Target, an Inhibitor of Apoptosis domain protein from Onchocercidae: MATVVDLLNCDAYTEHIFYNNRLKSFTKNAWPHHQSVNLSPEKMAQAGFFFDPDSDNADNVSCPFCLRSLTGWEDSDDPLVEHTKRKDVCYFARLGKDEKEWTVEDFLRLLAQRRASTMSLIALKAIDGARNAMKSVKKRIDVLTENKRQKKTAKRKK

Starting binder, a 64-residue minibinder: MAKLSKEEKREIIEIMYKGFSKAAKAVNKAIEEFKNDNDEVVKELKKVLDQLRDQFKKDVDLIQ

Backbone model:
């Protein structure tokens, strides 16, 4: 029989389930909005985010529960409000409890949210891969078609 | 720590089922999109669908 530990270890970002680890992601790195009152490391971590920058998005953050990523932060933003704006509201953002107050049920619902989000991510990556494969085939066909047209045009001019 | 009630288990499974169902629907839509274009892409998407189903069954077993 699998255990709660197995549920915890099924995905990336497992360490960020807990507040102190989310906080460290901001305080141990160059979070661009460090001086912001609304976007302090503490407020971002309390809102459920960890610092997850990439080459295109220096202020990207992610949620370990809904796996959503947000970027383009402004000083007037409220991190928790931004976390709840989507039509599919993250259970962490809706729960509104301090980590110390989580019941076993609360924790398992958070893990269930994380699992549901993981399945969506797997599906999206597979679909994106399929579309990219089809795009590559179309690109090769277009090149071959253009080469035939150029050959045909050259013959006509002679 | 208190044992989960039948109602609490059902609610947790429902969260996972909604996630699985949404993911499976999206993959099936992609399978329909490509079914006449590329058999290998469709085959790979069907494998993903099987993996999602198997993982959902494992997840439900963990809660029950």
């Amino acid at each position: 029989m699998a255990t709660v530990v197995d549920l915890l270890n099924c995905d990336a970002y497992t360490e960020h389930i807990f507040y102190n680890n989310r906080l460290k992601s901001f305080t141990k790195n160059a979070w661009p909005h460090h001086q912001s009152v609304n976007l302090s490391p503490e407020k971002m971590a309390q809102a459920g985010f960890f610092f997850d920058p990439d080459s295109d998005n220096a202020d990207n953050v992610s949620c370990p529960f809904c796996l959503r990523s947000l970027t383009g932060w402004e000083d007037s933003d409220d991190p928790l409000v931004e976390h709840t704006k989507r039509k599919d509201v993250c259970y962490f953002a809706r729960l509104g409890k301090d980590e110390k107050e989580w019941t076993v049920e609360d924790f398992l619902r958070l893990l269930a949210q994380r699992r549901a989000s993981t399945m969506s991510l797997i599906a999206l990556k597979a679909i994106d891969g399929a579309r990219n494969a089809m795009k590559s085939v179309k690109k090769r066909i277009d090149v071959l078609t253009e080469n035939k047209r150029q050959k045909k045009t050259a013959k006509r001019k002679k | 720590m208190a044992k989960l009630s039948k109602e609490e288990k059902r609610e947790i499974i429902e969260i996972m089922y909604k996630g699985f169902s949404k993911a499976a629907k999206a993959v099936n839509k992609a399978i329909e999109e490509f079914k006449n274009d590329n058999d290998e892409v469709v085959k790979e998407l069907k494998k993903v669908l099987d993996q999602l189903r198997d993982q959902f069954k494992k997840d439900v077993d963990l809660i029950q």

The site was a helical stretch of the target from Glu105 to Met134, plus Asp88 in a loop. It offered nonpolar side chains such as Leu108, Met119 and Ile127, several alanines, and the charges of Asp88, Glu105, Arg109, Arg115 and Arg131. The binder lay against it with two helices. Nothing was measured: every structure and effect described here came from a computational prediction. Each variant was compared with the parent sequence, the best design up to that point.

E33A/D37A/D59L was predicted to bind far worse than the starting design. In the binder's first helix, Glu33 had formed a salt bridge with target Arg131 and Asp37 had rested against target Met134. In the second, Asp59 had paired with target Arg115. The variant lost all three carboxylates and could not be placed reliably on the target, with no one replacement identifiable as the cause.

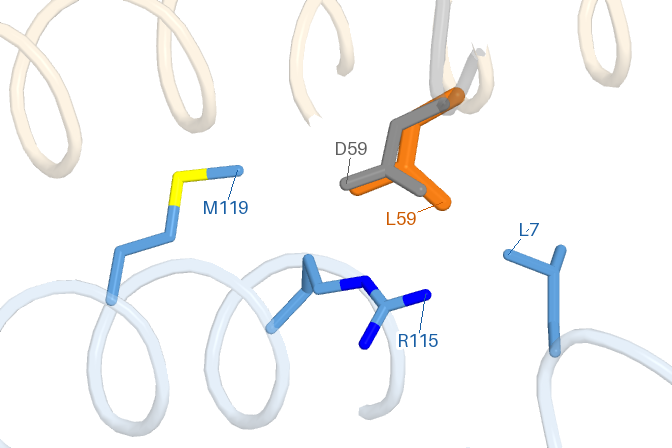
D59L near target Leu7, Arg115 and Met119, with the variant overlaid on the earlier pose, the old side chain gray, the new one orange and target residues blue. In every panel, a dashed line is a polar contact in that particular model; a bond that most other predictions lack is treated as absent in the text.

Predicted affinity fell steeply with V41E/F56A/D59G, and the binding mode became uncertain. In the binder's second helix, Val41 had sat against target Ala130 and Phe56 had grazed target Met119. A charge at a nonpolar contact, the loss of an aromatic ring, or a flexible glycine in place of the salt-bridging Asp59 could each have contributed.

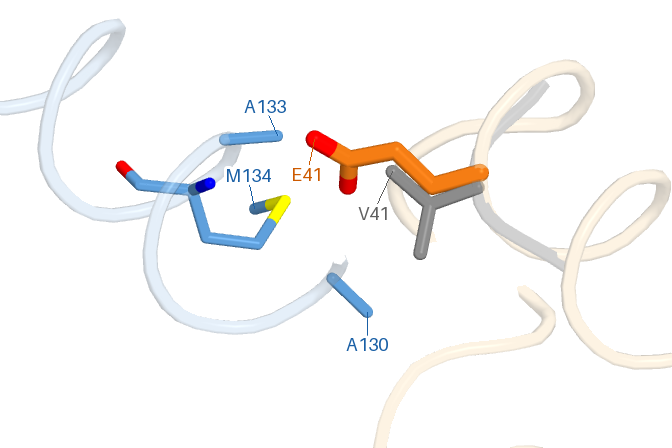
V41E, overlaid on the earlier pose, with target Ala130, Ala133 and Met134.

G19I/D59N/L62M was strongly disfavored by the calculation. Binder Gly19, in the first helix, had lightly touched target Ala116, Met119 and Ser120, where isoleucine may have lacked room. Asparagine kept the size of binder Asp59 without its charge, and binder Leu62 had made no lasting target contact. No dependable complex emerged to distinguish these effects.

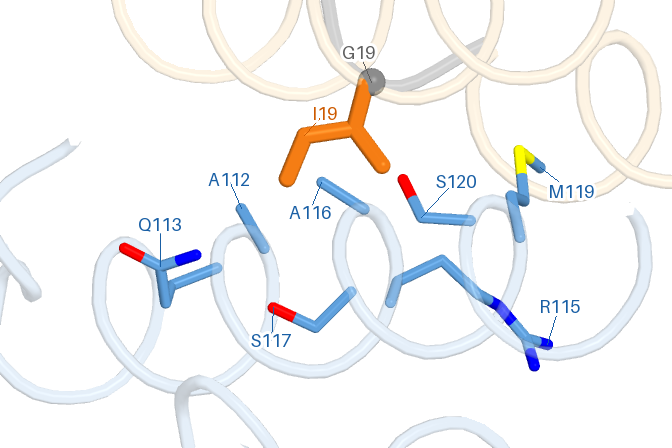
G19I, overlaid on the earlier pose, among target residues including Ala116, Met119 and Ser120.

F20Y was expected to hurt, and the parent sequence was kept. The ring at this position in the binder's first helix lay against target Met119 both before and after, so the contacts did not explain the decline. The added hydroxyl may have been poorly suited to a nonpolar setting.

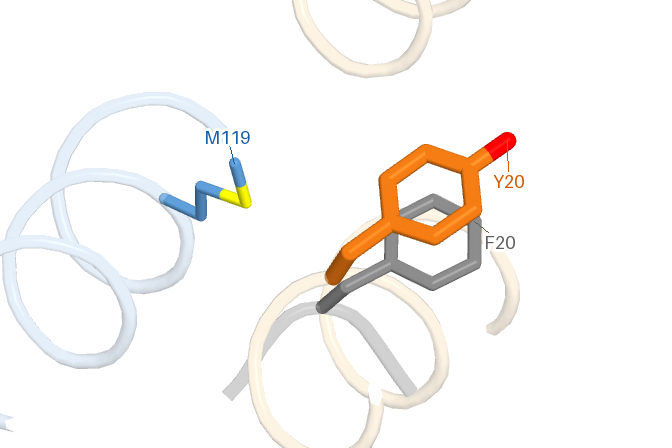
F20Y beside target Met119.

F20L/E33K/L62S was predicted to bind much worse and yielded no trustworthy pose. Leucine offered target Met119 less surface than binder Phe20 had, while lysine at binder position 33 put a positive charge where glutamate had attracted target Arg131. Repulsion was plausible, but could not be separated from the ring loss or the serine at the peripheral binder position 62.

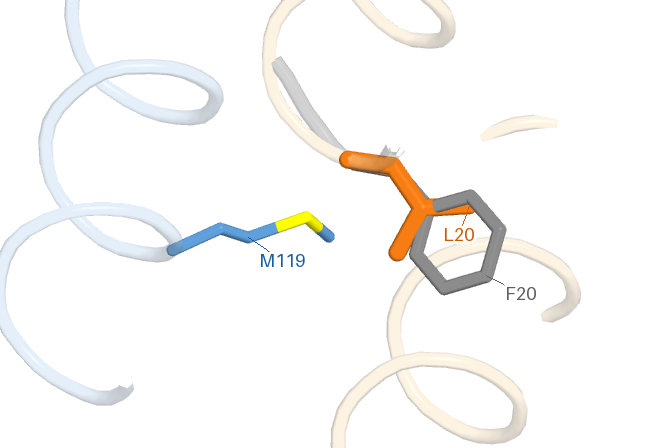
F20L, overlaid on the earlier pose, next to target Met119.

D37I left predicted affinity about level and was not carried forward. Binder Asp37, at the end of the first helix, had packed against target Met134, whereas isoleucine only brushed it. A more hydrophobic residue thus brought no closer contact, and the charge here appeared dispensable.

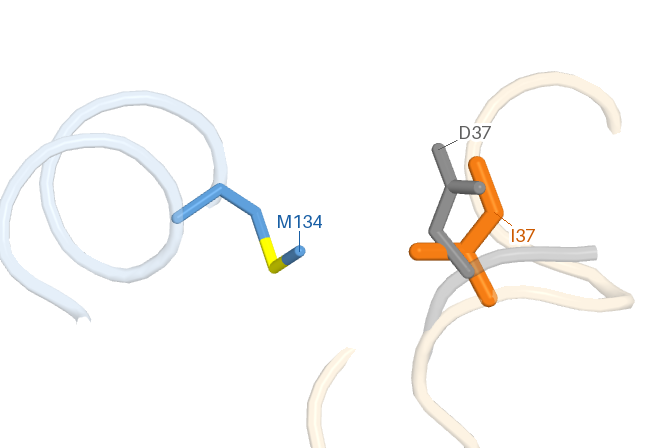
D37I and target Met134.

The calculation heavily disfavored I12F/K22H/L52A. Binder Ile12 had contacted target Leu108, binder Lys22 had formed a salt bridge with target Asp88, and binder Leu52 had covered target Met119 and Ile122. The variant enlarged one nonpolar side chain, shortened another, and exchanged lysine for a mostly neutral histidine. Its position on the target was unresolved, as was each replacement's share of the loss.

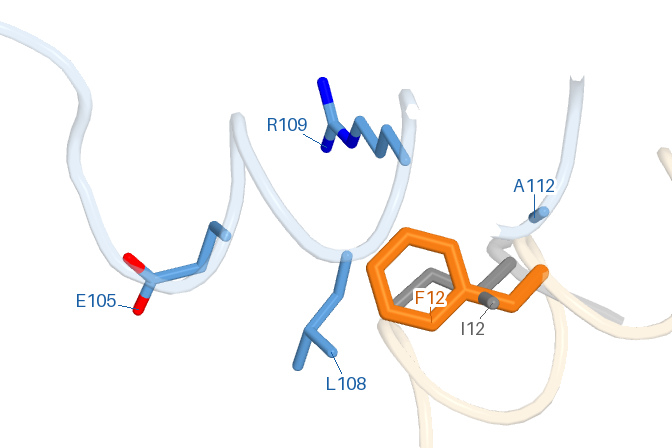
I12F with target Glu105, Leu108, Arg109 and Ala112.

Predicted affinity fell with E33D. Binder Glu33 had reached target Arg131 to make a salt bridge, but aspartate held no steady contact with the target. The charge was the same and the side chain one methylene shorter, which suggested that reach mattered here as well as charge.

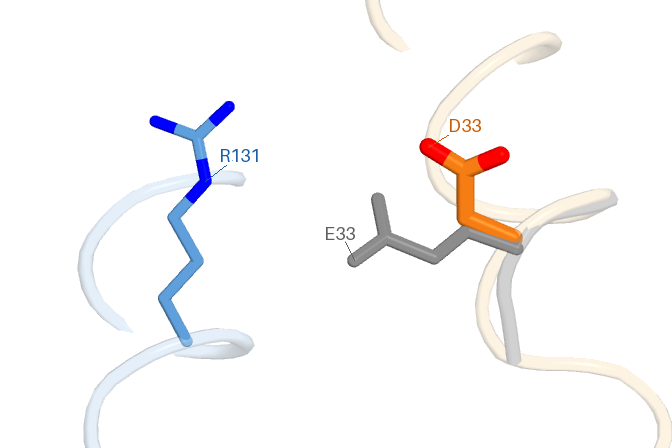
E33D and target Arg131.

D59L alone was expected to hurt badly. Binder Asp59 had both packed against target Arg115 and paired with its charge. Leucine could not supply that pairing, and the complex was no longer modelled with confidence. This pointed to the salt bridge as an anchor for the second helix, and showed that D59L was sufficient for a large predicted loss without E33A or D37A.

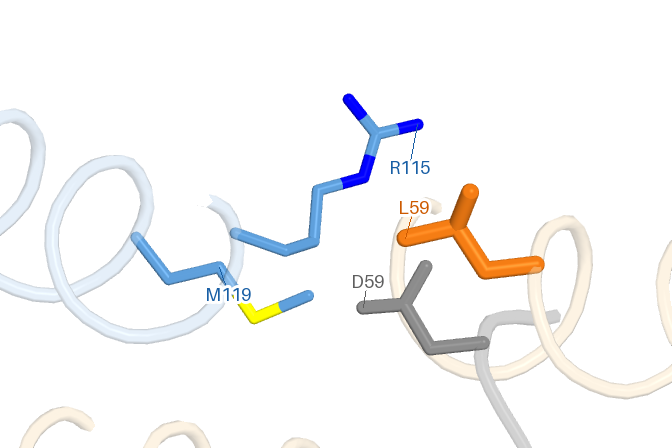
D59L with target Arg115 and Met119.

G19N/E33Q/F34W was predicted to bind far worse, with no well-defined pose. Binder Phe34, late in the first helix, had spanned target Ala130, Arg131 and Met134, and tryptophan may have been too large there. However, the variant also neutralized binder Glu33 and added a side chain at the closely approaching binder Gly19, leaving the cause open.

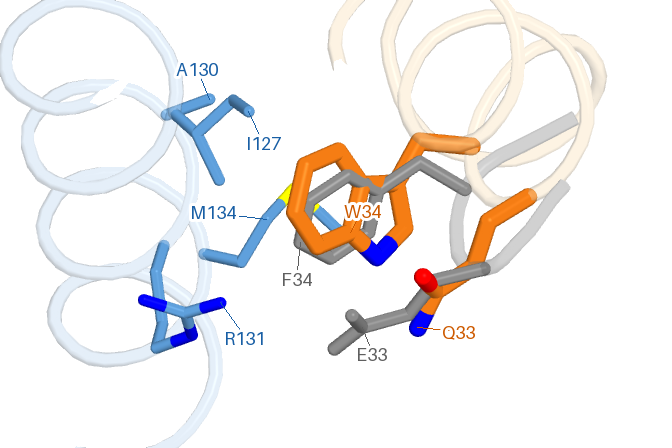
F34W and E33Q with target Ile127, Ala130, Arg131 and Met134.

A23N brought a large fall in predicted affinity. The methyl group of binder Ala23, midway along the first helix, had sat against target Met119. With asparagine, the binder found no convincing placement. A larger, polar amide probably fitted poorly where the two proteins came so close.

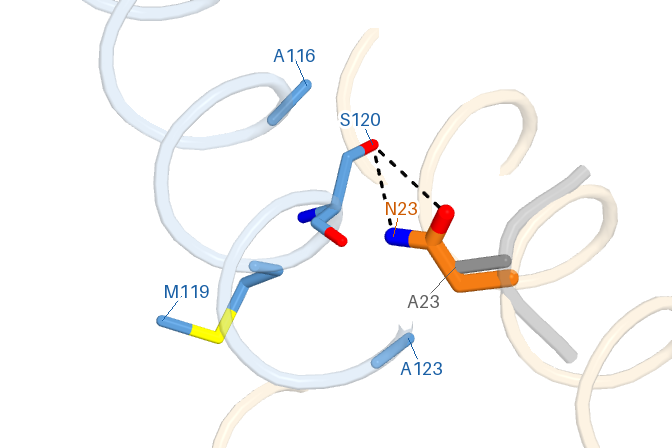
A23N among target Ala116, Met119, Ser120 and Ala123.

L52Y was sharply disfavored by the calculation. From the second helix, binder Leu52 had made hydrophobic contact with target Met119 and Ile122. Tyrosine gave no reliable complex, perhaps because its long, rigid ring and hydroxyl could not be accommodated in a space that suited leucine.

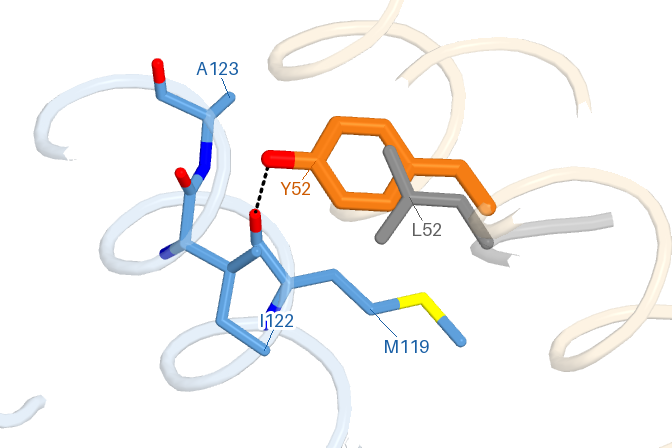
L52Y with target Met119, Ile122 and Ala123.

I12E was expected to hurt severely, and left the pose in doubt. Binder Ile12, early in the first helix, had rested on target Leu108. Glutamate likely gave up that hydrophobic packing and brought a charge that would be costly to shield from water.

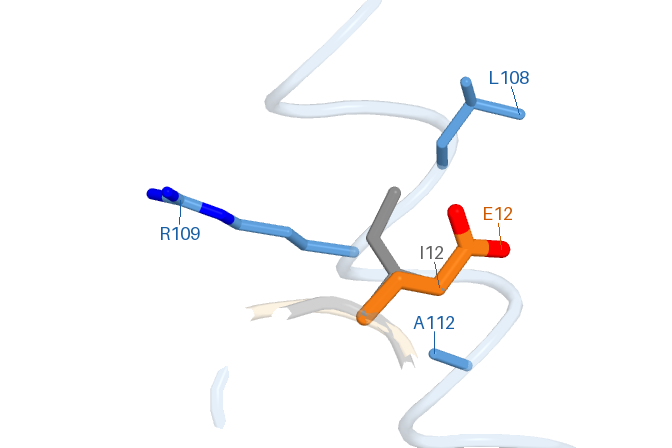
I12E near target Leu108, Arg109 and Ala112.

With L45Q, the binder was predicted to bind much worse. Its Leu45, in the second helix, had covered target Ala126 and Ala130, whose methyl groups offered no hydrogen-bonding partner for glutamine. An unsatisfied amide was a plausible explanation, although the variant's own contacts could not be established.

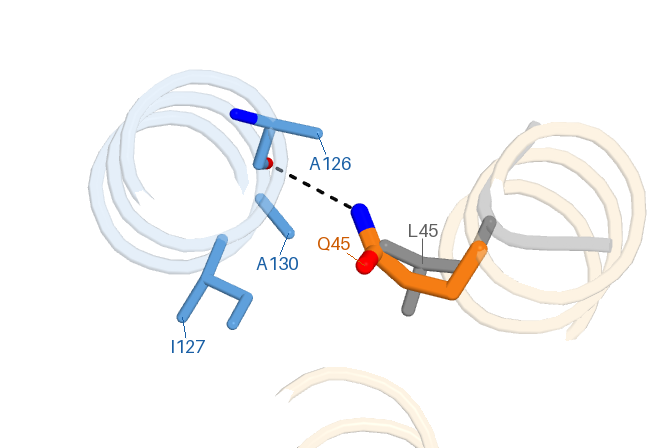
L45Q facing target Ala126, Ile127 and Ala130.

Predicted affinity fell a long way for M1P/I12E/V41A, which lacked a credible binding mode. Binder Met1 had only skimmed target Val104, and alanine shortened the binder side chain that had met target Ala130. Because I12E had already been very damaging by itself, little could be learned about the other two replacements. The starting design remained the parent sequence.

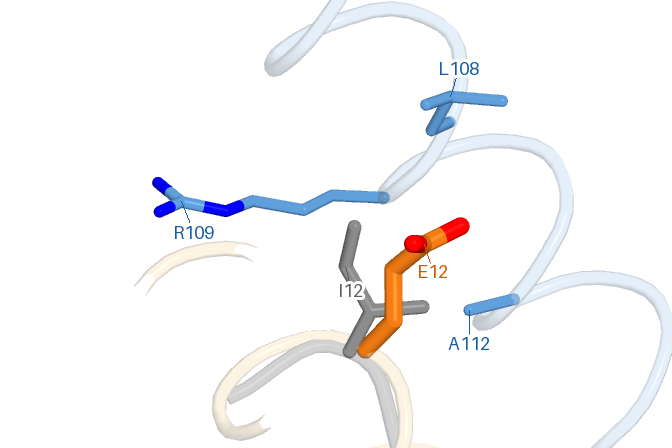
I12E in the triple variant, with target Leu108, Arg109 and Ala112.

E8R was predicted to bind better and became the parent sequence. Near the start of the first helix, binder Glu8 had lain against target Glu105, putting like charges together. Arginine kept the packing and formed a salt bridge with Glu105, and binder Phe56 also settled against target Met119. Arg8 came close to the positive target Arg109, but turning a repulsion into an attraction apparently outweighed that cost.

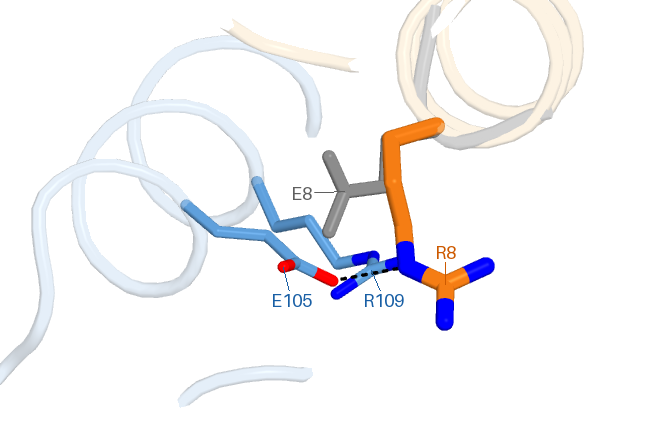
E8R with target Glu105 and Arg109.

Against the new parent sequence, L4F/M16T/D59E was strongly disfavored by the calculation. Binder Leu4, in the N-terminal loop, had contacted target Glu105 and Leu108, and binder Met16 had lain along target Ala112 and Arg115. Position 59 stayed acidic but grew longer. With no dependable pose, added bulk, lost packing and altered salt-bridge geometry all remained possible causes.

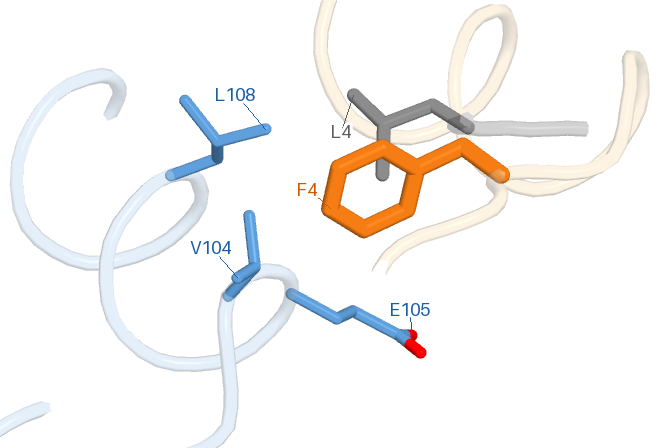
L4F near target Val104, Glu105 and Leu108.

E11G made little difference to predicted affinity, so the parent sequence kept only E8R. Binder Glu11, in the first helix, had formed a salt bridge with target Arg109 while sitting near the like-charged target Glu105. Glycine removed both interactions, which may have offset each other. Binder Arg8 was also no longer close to Arg109, while binder Leu4 and Phe56 lost their packing on target Leu108 and Met119, respectively.

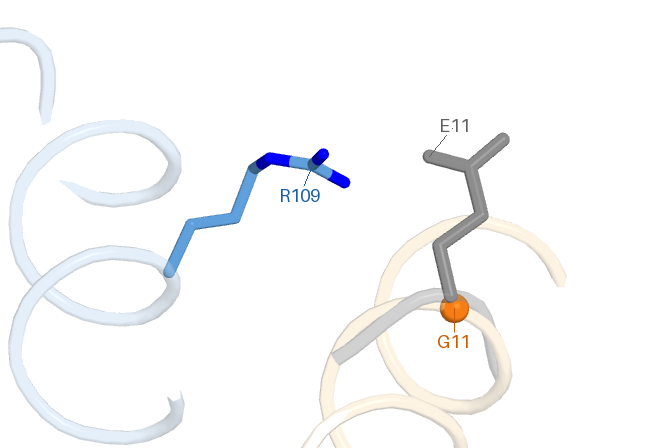
E11G and target Arg109.

Predicted affinity rose with A2F/E11G/Q51Y, and all three replacements were carried forward. Neither binder Ala2 nor Gln51 had held a steady target contact. Phe2 now packed against target Leu108 from the N-terminal loop as binder Leu4 lost that contact, and Tyr51 in the second helix grazed target Ile122. Binder Gln55 gained a hydrogen bond to target Arg115. Binder Gly11 only brushed target Arg109, and Arg8 was no longer near that arginine. Since E11G alone had been neutral, the gain probably involved one or both aromatic residues, though neither was tested separately.

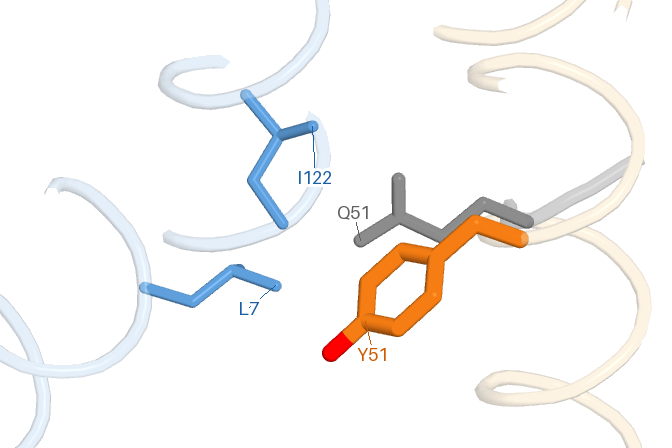
Q51Y with target Leu7 and Ile122.

The best design overall was A2F/E8R/E11G/Q51Y, which was predicted to bind far better than the starting design and had a confidently modelled interface.

Final binder: MFKLSKERKRGIIEIMYKGFSKAAKAVNKAIEEFKNDNDEVVKELKKVLDYLRDQFKKDVDLIQ

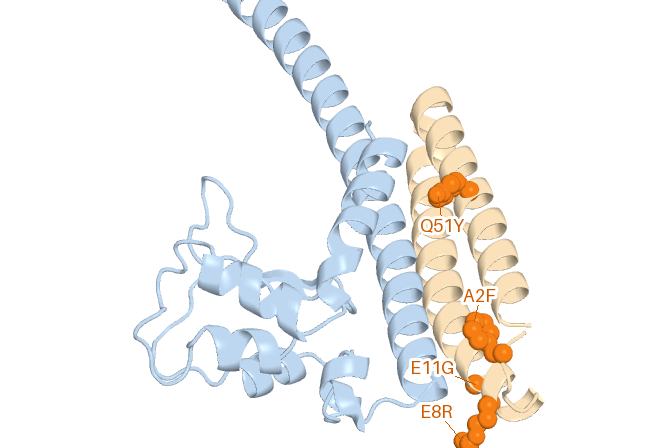
The final complex, with the target pale blue, the binder pale orange and the side chains at A2F/E8R/E11G/Q51Y as orange spheres.

Taken together, the predictions favored a closely fitted nonpolar strip on the binder. Ile12 met target Leu108, Ala23 and Leu52 met target Met119, and Leu45 covered target Ala126 and Ala130. Single replacements suggested avoiding a charge at binder position 12, an amide at 23 or 45, and tyrosine at 52 or 20. Binder Ile15, Met16, Val27, Ala30, Phe34, Val41 and Val48 completed the strip, and Phe2 extended it, although their individual contributions were not isolated.

Around that strip, the predictions favored complementary charges with enough reach: binder Asp59 for target Arg115, Glu33 rather than aspartate for target Arg131, and Arg8 rather than glutamate for target Glu105. Binder Lys22 also remained paired with target Asp88, but was never changed alone. Binder positions 11 and 37 each tolerated losing their charge. The predicted gains came from variants that corrected a charge mismatch or added aromatic side chains at the margins, while leaving the central packing and the salt bridges to target Arg115 and Arg131 intact.